Side-chain substitutions in a minibinder against a WYL domain-containing protein

The target is a WYL domain-containing protein from Sphingomonadaceae.

Target sequence: MPAVSQSYLALALALESRTPLRCRYGGHERVICPIILGHRGGEEMALVYQVAGDTSGGPLAEPQWKCLRVSQVRDLALADAAWVSGRAHTQLQHCVATVDYDVDPASRYAPRRSLGDLRDAG

Starting binder sequence: MDEEEKLDILIFQLLIKQLQRAAERLNPEDYERILKIVKRKIRRFERVLRRFARRGGNHETLEEYYNLMRRLKREAAVLRRAIRAR

Backbone model:
Amino acid sequence: MPAVSQSYLALALALESRTPLRCRYGGHERVICPIILGHRGGEEMALVYQVAGDTSGGPLAEPQWKCLRVSQVRDLALADAAWVSGRAHTQLQHCVATVDYDVDPASRYAPRRSLGDLRDAG
Amino acid sequence: MDEEEKLDILIFQLLIKQLQRAAERLNPEDYERILKIVKRKIRRFERVLRRFARRGGNHETLEEYYNLMRRLKREAAVLRRAIRAR
């Protein structure tokens, strides 16, 4: 398994502990709950539930699903917020093609839950 | 504090949370996985501390890193004892 970025490791640890994070993405501050992590086309990807902050379309009105390229996530830190897992999808998500972690223990994406991804960090 | 240092601190904080959750009854495979990650981060962190100490790095940053590493080692030791007692 290839090594994962330090941002990916942080997101995976937060997902496993259900710990909300703060970050900047697309020039906006966001509070996110990482829900699904993995890869798409060799890029590290995160499907997150954004629960606070701003979006490219303006201030967040209600929690929303967001697809993030992990390489573009900046300023990750702990957030003083409650974890929200989001609602179950009625349709398949397309953000993460090869799923490593899914917060849902009954995931329909067959997450690899690879120890190698976390073992190779650092 | 630069971005890499902030991310290191976050990762240590999250690992401490993971060790605390592991003590709440995860299966042994989860314990071993978390302890492996912790061991790798401690090794990396010790290298960073040695470089900082040699170059006369920022004293407050070094102390922050040292305190987090000490906490992480303590929590890992608690978990190892709990595993052996089972």
């Amino acid at each position: 398994m290839p090594a994962v970025s330090q941002s990916y490791l942080a997101l995976a640890l937060a997902l496993e502990s259900r710990t909300p994070l703060r970050c900047r993405y697309g020039g906006h501050e966001r509070v996110i709950c990482p829900i699904i992590l993995g890869h798409r086309g060799g890029e590290e990807m995160a499907l997150v539930y954004q629960v606070a902050g701003d979006t490219s379309g303006g201030p967040l009105a209600e929690p929303q699903w967001k697809c993030l390229r992990v390489s573009q996530v900046r300023d990750l830190a702990l957030a003083d917020a409650a974890w929200v897992s989001g609602r179950a999808h009625t349709q398949l998500q397309h953000c993460v093609a090869t799923v490593d972690y899914d917060v849902d223990p009954a995931s329909r994406y067959a997450p690899r839950r690879s120890l190698g991804d976390l073992r190779d960090a650092g | 504090m630069d971005e890499e240092e902030k991310l290191d601190i976050l990762i240590f904080q999250l690992l401490i949370k993971q060790l605390q959750r592991a003590a709440e009854r995860l299966n042994p495979e989860d314990y071993e996985r978390i302890l492996k990650i912790v061991k790798r981060k401690i090794r990396r962190f010790e290298r960073v501390l040695r470089r900082f100490a040699r170059r006369g790095g920022n004293h407050e940053t070094l102390e922050e890193y040292y305190n987090l590493m000490r906490r992480l080692k303590r929590e890992a030791a608690v978990l190892r004892r709990a595993i052996r007692a089972r």

All structures and binding outcomes here are computed predictions, not measurements.

Trial 1. Mutating binder lysine 36 to phenylalanine is predicted to be tolerated, with no clear gain. Lys36, in helix 2, has no stable target contact. The new ring rests against target loop residue Arg119, but binder Arg40 loses its hydrogen bond to the backbone of target Leu118, and the two effects may cancel. The starting design remains the parent sequence, on which the next mutations are made.

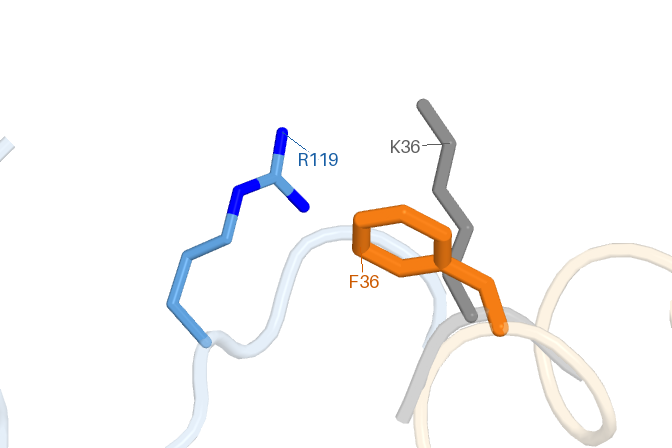
Binder lysine 36 to phenylalanine beside target Arg119, with the old side chain gray, the new one orange and the target blue. Here and below, any dashes link polar atoms that lie close in one sampled model; the description keeps to bonds found in a majority of the models.

Trial 2. A binder combining glutamate 3 to arginine, isoleucine 11 to serine and lysine 36 to glutamate scores below the parent sequence. In helix 1, Ile11 packs against target Gln6, Leu9 and Ala10, whereas the small, polar serine only grazes target Ala10 and Leu13. Position 3 trades one like-charged target neighbor, Asp75, for another, Arg74, and position 36 still makes no lasting contact. Lost hydrophobic packing is a plausible cause, although no mutation is isolated.

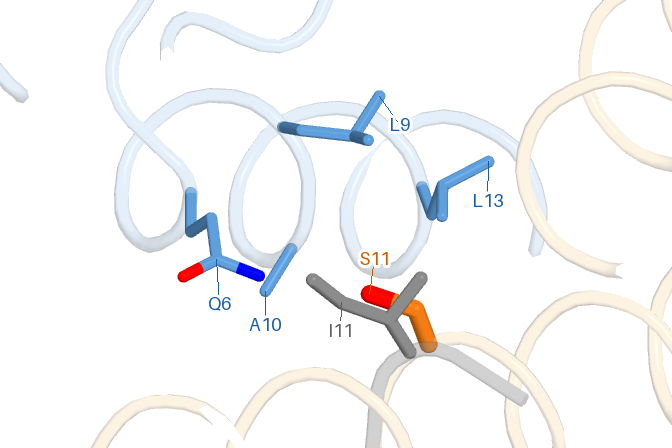
Binder isoleucine 11 to serine, with target Gln6, Leu9, Ala10 and Leu13.

Trial 3. Changing binder leucine 10 to tyrosine is predicted to be severely damaging. From helix 1, Leu10 sits against a nonpolar patch of target Leu21, Leu76, Ala77 and Leu78. The variant cannot be placed reliably on the target, so its contacts are unknown, but the long, hydroxyl-tipped ring may not fit the space that leucine occupies.

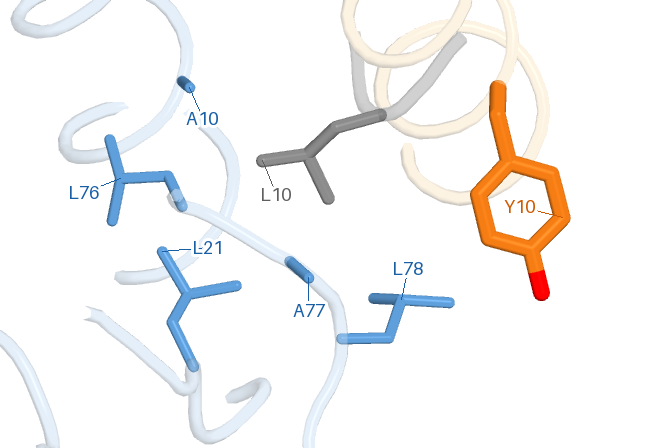
Binder leucine 10 to tyrosine, overlaid on the parent pose, with target Leu21, Leu76, Ala77 and Leu78.

Trial 4. With leucine 14 to alanine, leucine 15 to phenylalanine and lysine 41 to arginine, the design is expected to be a much weaker binder. In the parent sequence, Leu14 covers target Ala10, Leu13, Ala14 and Thr19, binder Leu15 meets target Leu13, and binder Lys41 hydrogen-bonds to target Gln6. No dependable complex emerges for the variant. Alanine could leave a cavity in the middle of the interface, though the other mutations may also contribute.

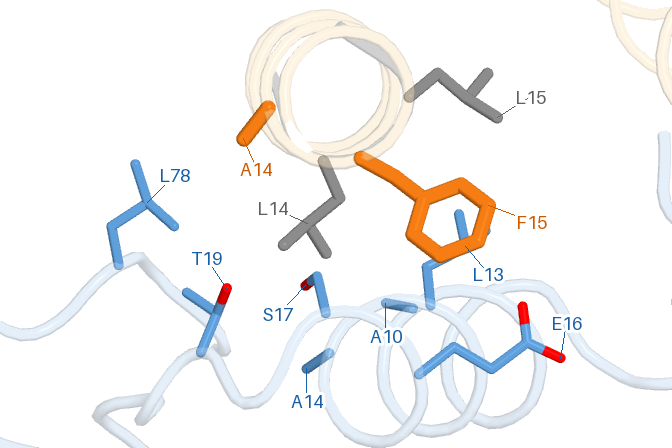
Binder leucine 14 to alanine and leucine 15 to phenylalanine, overlaid on the parent pose, with target Ala10, Leu13, Ala14 and Thr19.

Trial 5. Together, the binder mutations glutamate 3 to phenylalanine, leucine 10 to arginine and isoleucine 11 to methionine are predicted to diminish binding sharply. Replacing Glu3 removes a like charge near target Asp75, but the other mutations alter two closely packed residues, and the binding mode becomes uncertain. Placing a charged arginine against target Leu76 and Leu78 is a likely cost, though it is not tested alone.

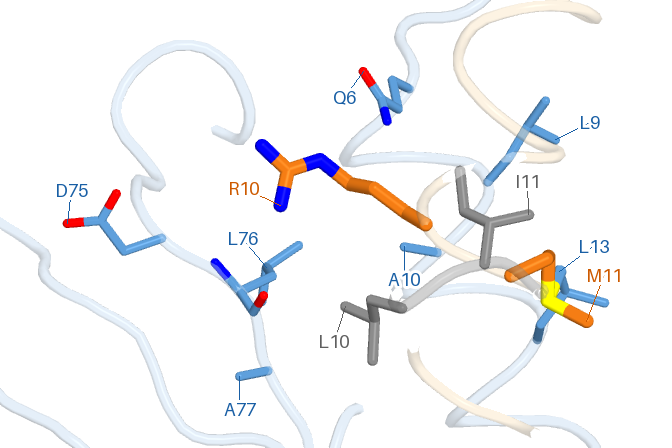
Binder leucine 10 to arginine and isoleucine 11 to methionine, with target Gln6, Leu9, Ala10, Leu76 and Ala77.

Trial 6. The binder variant leucine 14 to phenylalanine is inferior by the score. The ring keeps contact with target Leu13, Ala14 and Thr19 and reaches target Leu21 and Leu78, but gives up target Ala10. Binder Gln13 and Lys17 also lose their packing against target Leu78 and Thr19, respectively. The site appears to select for shape as well as hydrophobicity, with the larger ring accommodated at its neighbors' expense.

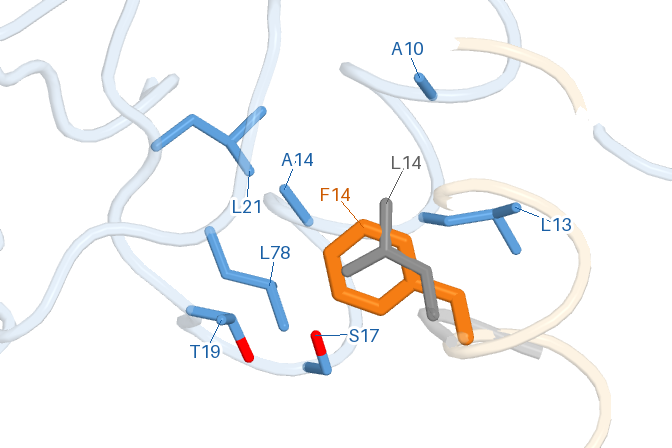
Binder leucine 14 to phenylalanine among target Ala10, Leu13, Ala14, Thr19, Leu21 and Leu78.

Trial 7. Mutating binder lysine 41 to valine is predicted to be advantageous. The hydrogen bond from this helix 2 position to target Gln6 disappears, and valine only brushes target Leu9. However, binder Asp8 and Arg44 now both hydrogen-bond to target Gln6, with Arg44 also packing against it, while binder Arg40 loses its backbone bond to target Leu118. The benefit seems indirect, as removing the long lysine may open Gln6 to other partners. This variant becomes the parent sequence.

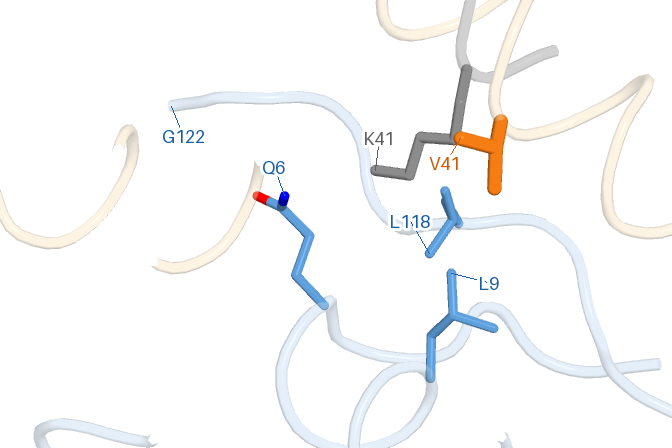
Binder lysine 41 to valine, with target Gln6, Leu9, Leu118 and Gly122.

Trial 8. Combining lysine 17 to threonine, glutamine 18 to leucine and isoleucine 37 to phenylalanine in the binder is predicted to boost binding. Where Gln18 hydrogen-bonds to target Glu16, Leu18 packs against target Glu16, Ser17 and Leu115. Binder Thr17 meets target Thr19 more lightly than lysine does, and position 37 keeps target Leu9 but releases Leu115. Nearby packing shifts, with target Leu13 passing from binder Leu15 to Ile11 and target Leu21 from binder Leu10 to Leu14. A longer nonpolar face on helix 1 may explain the gain, but no single mutation can be credited. All three enter the parent sequence.

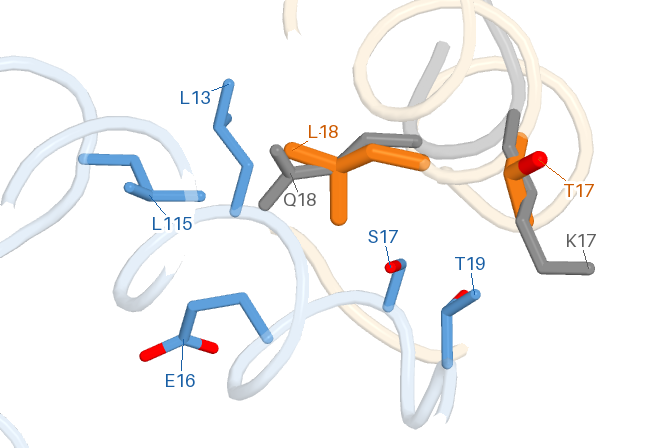
Binder glutamine 18 to leucine and lysine 17 to threonine, with target Leu13, Glu16, Ser17, Thr19 and Leu115.

Trial 9. A binder carrying leucine 15 to isoleucine, isoleucine 34 to glutamine and arginine 40 to tryptophan scores far below the parent sequence. Ile34 packs against target Leu115, whereas glutamine merely skims target Arg119. Binder Ile15 and Trp40 gain packing with target Leu13 and Gly122, respectively, but binder Asp8 loses its bond to target Gln6. The new contacts may be poor compensation for this bond and for the hydrophobic contact at position 34.

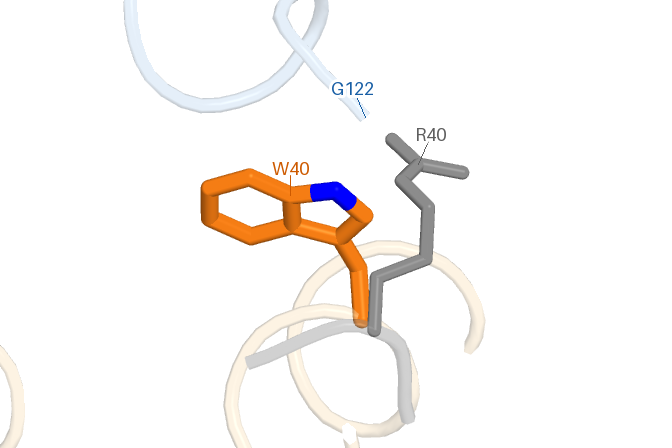
Binder arginine 40 to tryptophan near target Gly122, with the parent binder overlaid on the new pose.

Trial 10. The binder mutations threonine 17 to glutamine, arginine 25 to glutamine and leucine 26 to isoleucine are jointly predicted to be damaging. Position 17 remains peripheral, and loop position 26 still contacts target Leu115. Replacing Arg25 relieves a like-charge pairing with target Arg18 but also removes packing against it, and binder Arg21 loses its hydrogen bond to the backbone of target Ser17. These losses may outweigh the electrostatic relief.

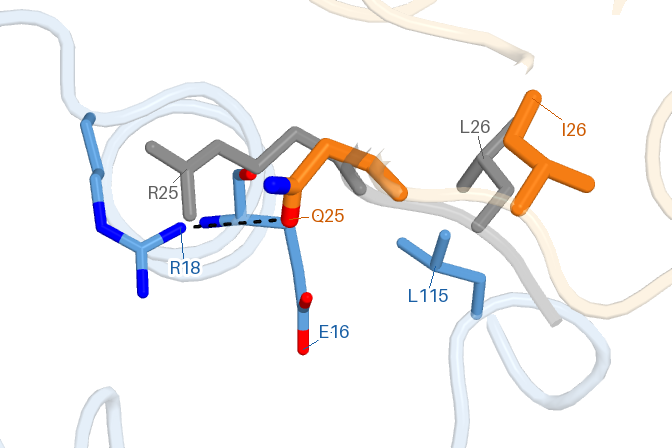
Binder arginine 25 to glutamine and leucine 26 to isoleucine, with target Glu16, Arg18 and Leu115.

Trial 11. With leucine 10 to alanine, arginine 25 to leucine and phenylalanine 37 to leucine, the binder scores about level with the parent sequence, which is retained. Ala10 keeps only faint contact with target Leu76, Ala77 and Leu78. Binder Leu25 packs against target Ser17 instead of Arg18, binder Leu37 still meets target Leu9, and binder Glu3 gains a bond to the backbone of target Asp75. A small nonpolar residue thus seems acceptable at position 10, although gains elsewhere may mask a cost.

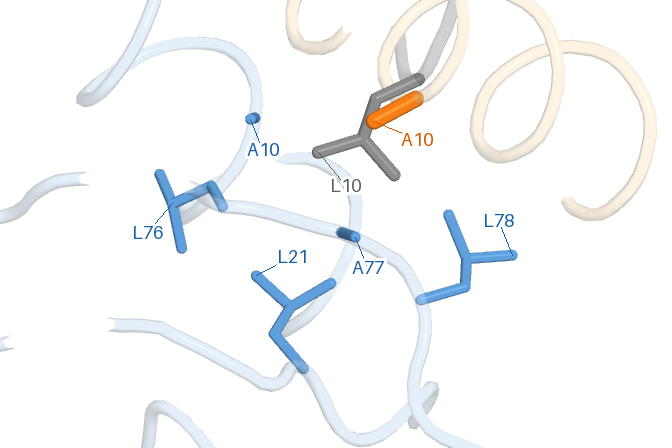
Binder leucine 10 to alanine, facing target Ala10, Leu21, Leu76, Ala77 and Leu78.

Trial 12. Changing binder arginine 40 to glutamate is predicted to diminish binding. Both side chains make only glancing contact around target Arg119, and the losses lie further along helix 2. Binder Asp30 releases target Ser114 and Gly116, and binder Arg33 loses its bond to the backbone of that glycine. The charge reversal may shift how the target's C-terminal segment lies against the helix.

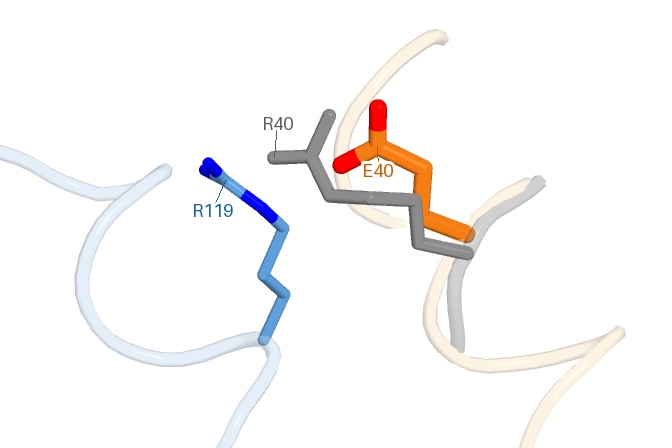
Binder arginine 40 to glutamate near target Arg119, with the parent binder overlaid on the new pose.

Trial 13. Aspartate 30 to arginine is expected to give a weaker binder. Asp30, in helix 2, hydrogen-bonds to target Ser114 and packs against target Gly116, while arginine only just reaches target Glu16. Binder Arg33 again loses its backbone bond, and binder Leu18 parts from target Leu115, although binder Phe37 gains packing there. The short carboxylate probably holds this target segment in a way the long, positive side chain cannot.

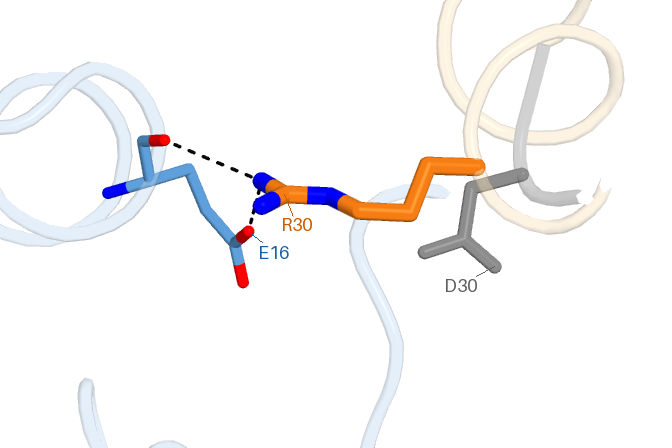
Binder aspartate 30 to arginine near target Glu16, with the parent binder overlaid on the new pose.

Trial 14. The binder variant threonine 17 to arginine scores below the parent sequence. Threonine lightly contacts target Ser17 and Thr19, whereas arginine packs against target Thr19 and Leu78. One helical turn away, however, binder Arg21 loses its backbone bond to target Ser17 and lies near the like charge of target Arg18. Binder Ile11 and Arg25 also lose some packing. The longer side chain appears to disturb more than it adds.

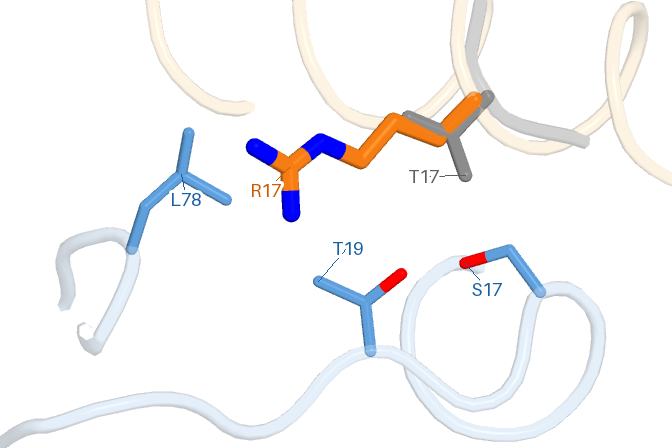
Binder threonine 17 to arginine, with target Ser17, Thr19 and Leu78.

Trial 15. A binder with leucine 10 to glutamate, isoleucine 11 to methionine and leucine 15 to glutamine is inferior by the score. It adopts a different pose, in which Glu10 has no persistent target contact and Met11 retains only target Gln6. Binder Gln15, replacing a loosely engaged leucine, bonds to the backbone of target Gln6 and packs against target Ala10 and Leu13. The rearrangement may reflect the cost of burying a carboxylate, though the mutations cannot be separated.

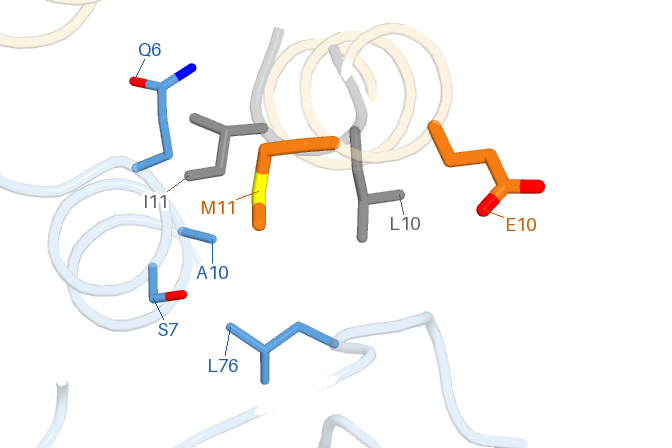
Binder isoleucine 11 to methionine and leucine 10 to glutamate near target Gln6, Ser7, Ala10 and Leu76, with the parent binder overlaid on the new pose.

Trial 16. Mutating binder leucine 10 to valine, leucine 14 to arginine and arginine 21 to histidine is predicted to be highly damaging. In the parent sequence, the two leucines cover much of the target's nonpolar surface, and Arg21 bonds to the backbone of target Ser17. The variant yields no trustworthy placement. A charge in the largely hydrophobic site of position 14 is a reasonable suspect, but all three mutations could matter.

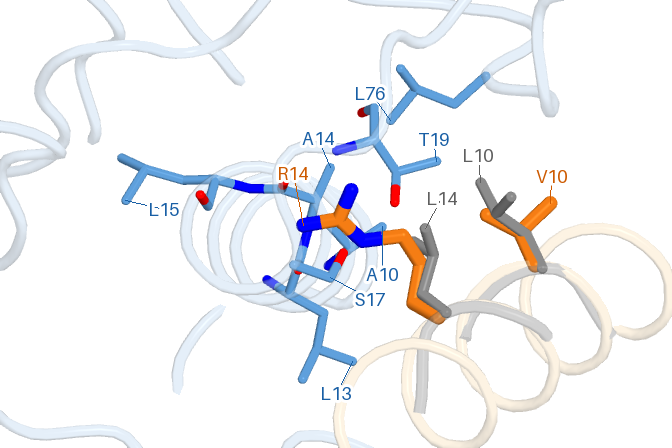
Binder leucine 14 to arginine and leucine 10 to valine, overlaid on the parent pose, with target Ala10, Leu13, Ala14, Thr19 and Leu76.

The best design is that of trial 8, which carries lysine 17 to threonine, glutamine 18 to leucine, isoleucine 37 to phenylalanine and lysine 41 to valine. It is expected to be a much stronger binder than the starting design, and its interface is modeled with confidence.

Final binder sequence: MDEEEKLDILIFQLLITLLQRAAERLNPEDYERILKFVKRVIRRFERVLRRFARRGGNHETLEEYYNLMRRLKREAAVLRRAIRAR

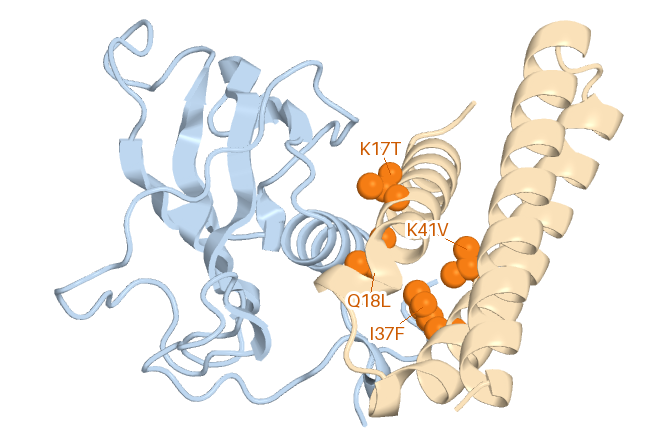
The final complex, with the target pale blue, the binder pale orange and the side chains that differ from the start as orange spheres.

For this target, the predictions favor an aliphatic face on binder helix 1, formed by Leu7, Leu10, Ile11, Leu14 and Leu18. It covers the target helix from Gln6 to Ser17 and the adjoining patch of Leu21, Leu76, Ala77 and Leu78. Binder Leu26 and Ile34 add nonpolar contact with target Leu115, as binder Phe37 does with target Leu9. Around this core, the favored design pairs binder Asp8 with target Gln6, binder Arg21 with the backbone of target Ser17, binder Asp30 with target Ser114, and binder Arg33 with target Gly116 and Asp117. In the binder, valine is preferred to lysine at position 41, and threonine to arginine at position 17.

The predictions disfavor tyrosine at binder position 10, phenylalanine at 14 and charge reversal at 30 or 40. On the less direct evidence of combined mutations, they also disfavor charge at 10 or 14, alanine at 14 and polar residues at 11 or 34, while alanine at 10 can be tolerated. Larger side chains that gain contacts of their own while displacing those of their neighbors generally bring no predicted benefit.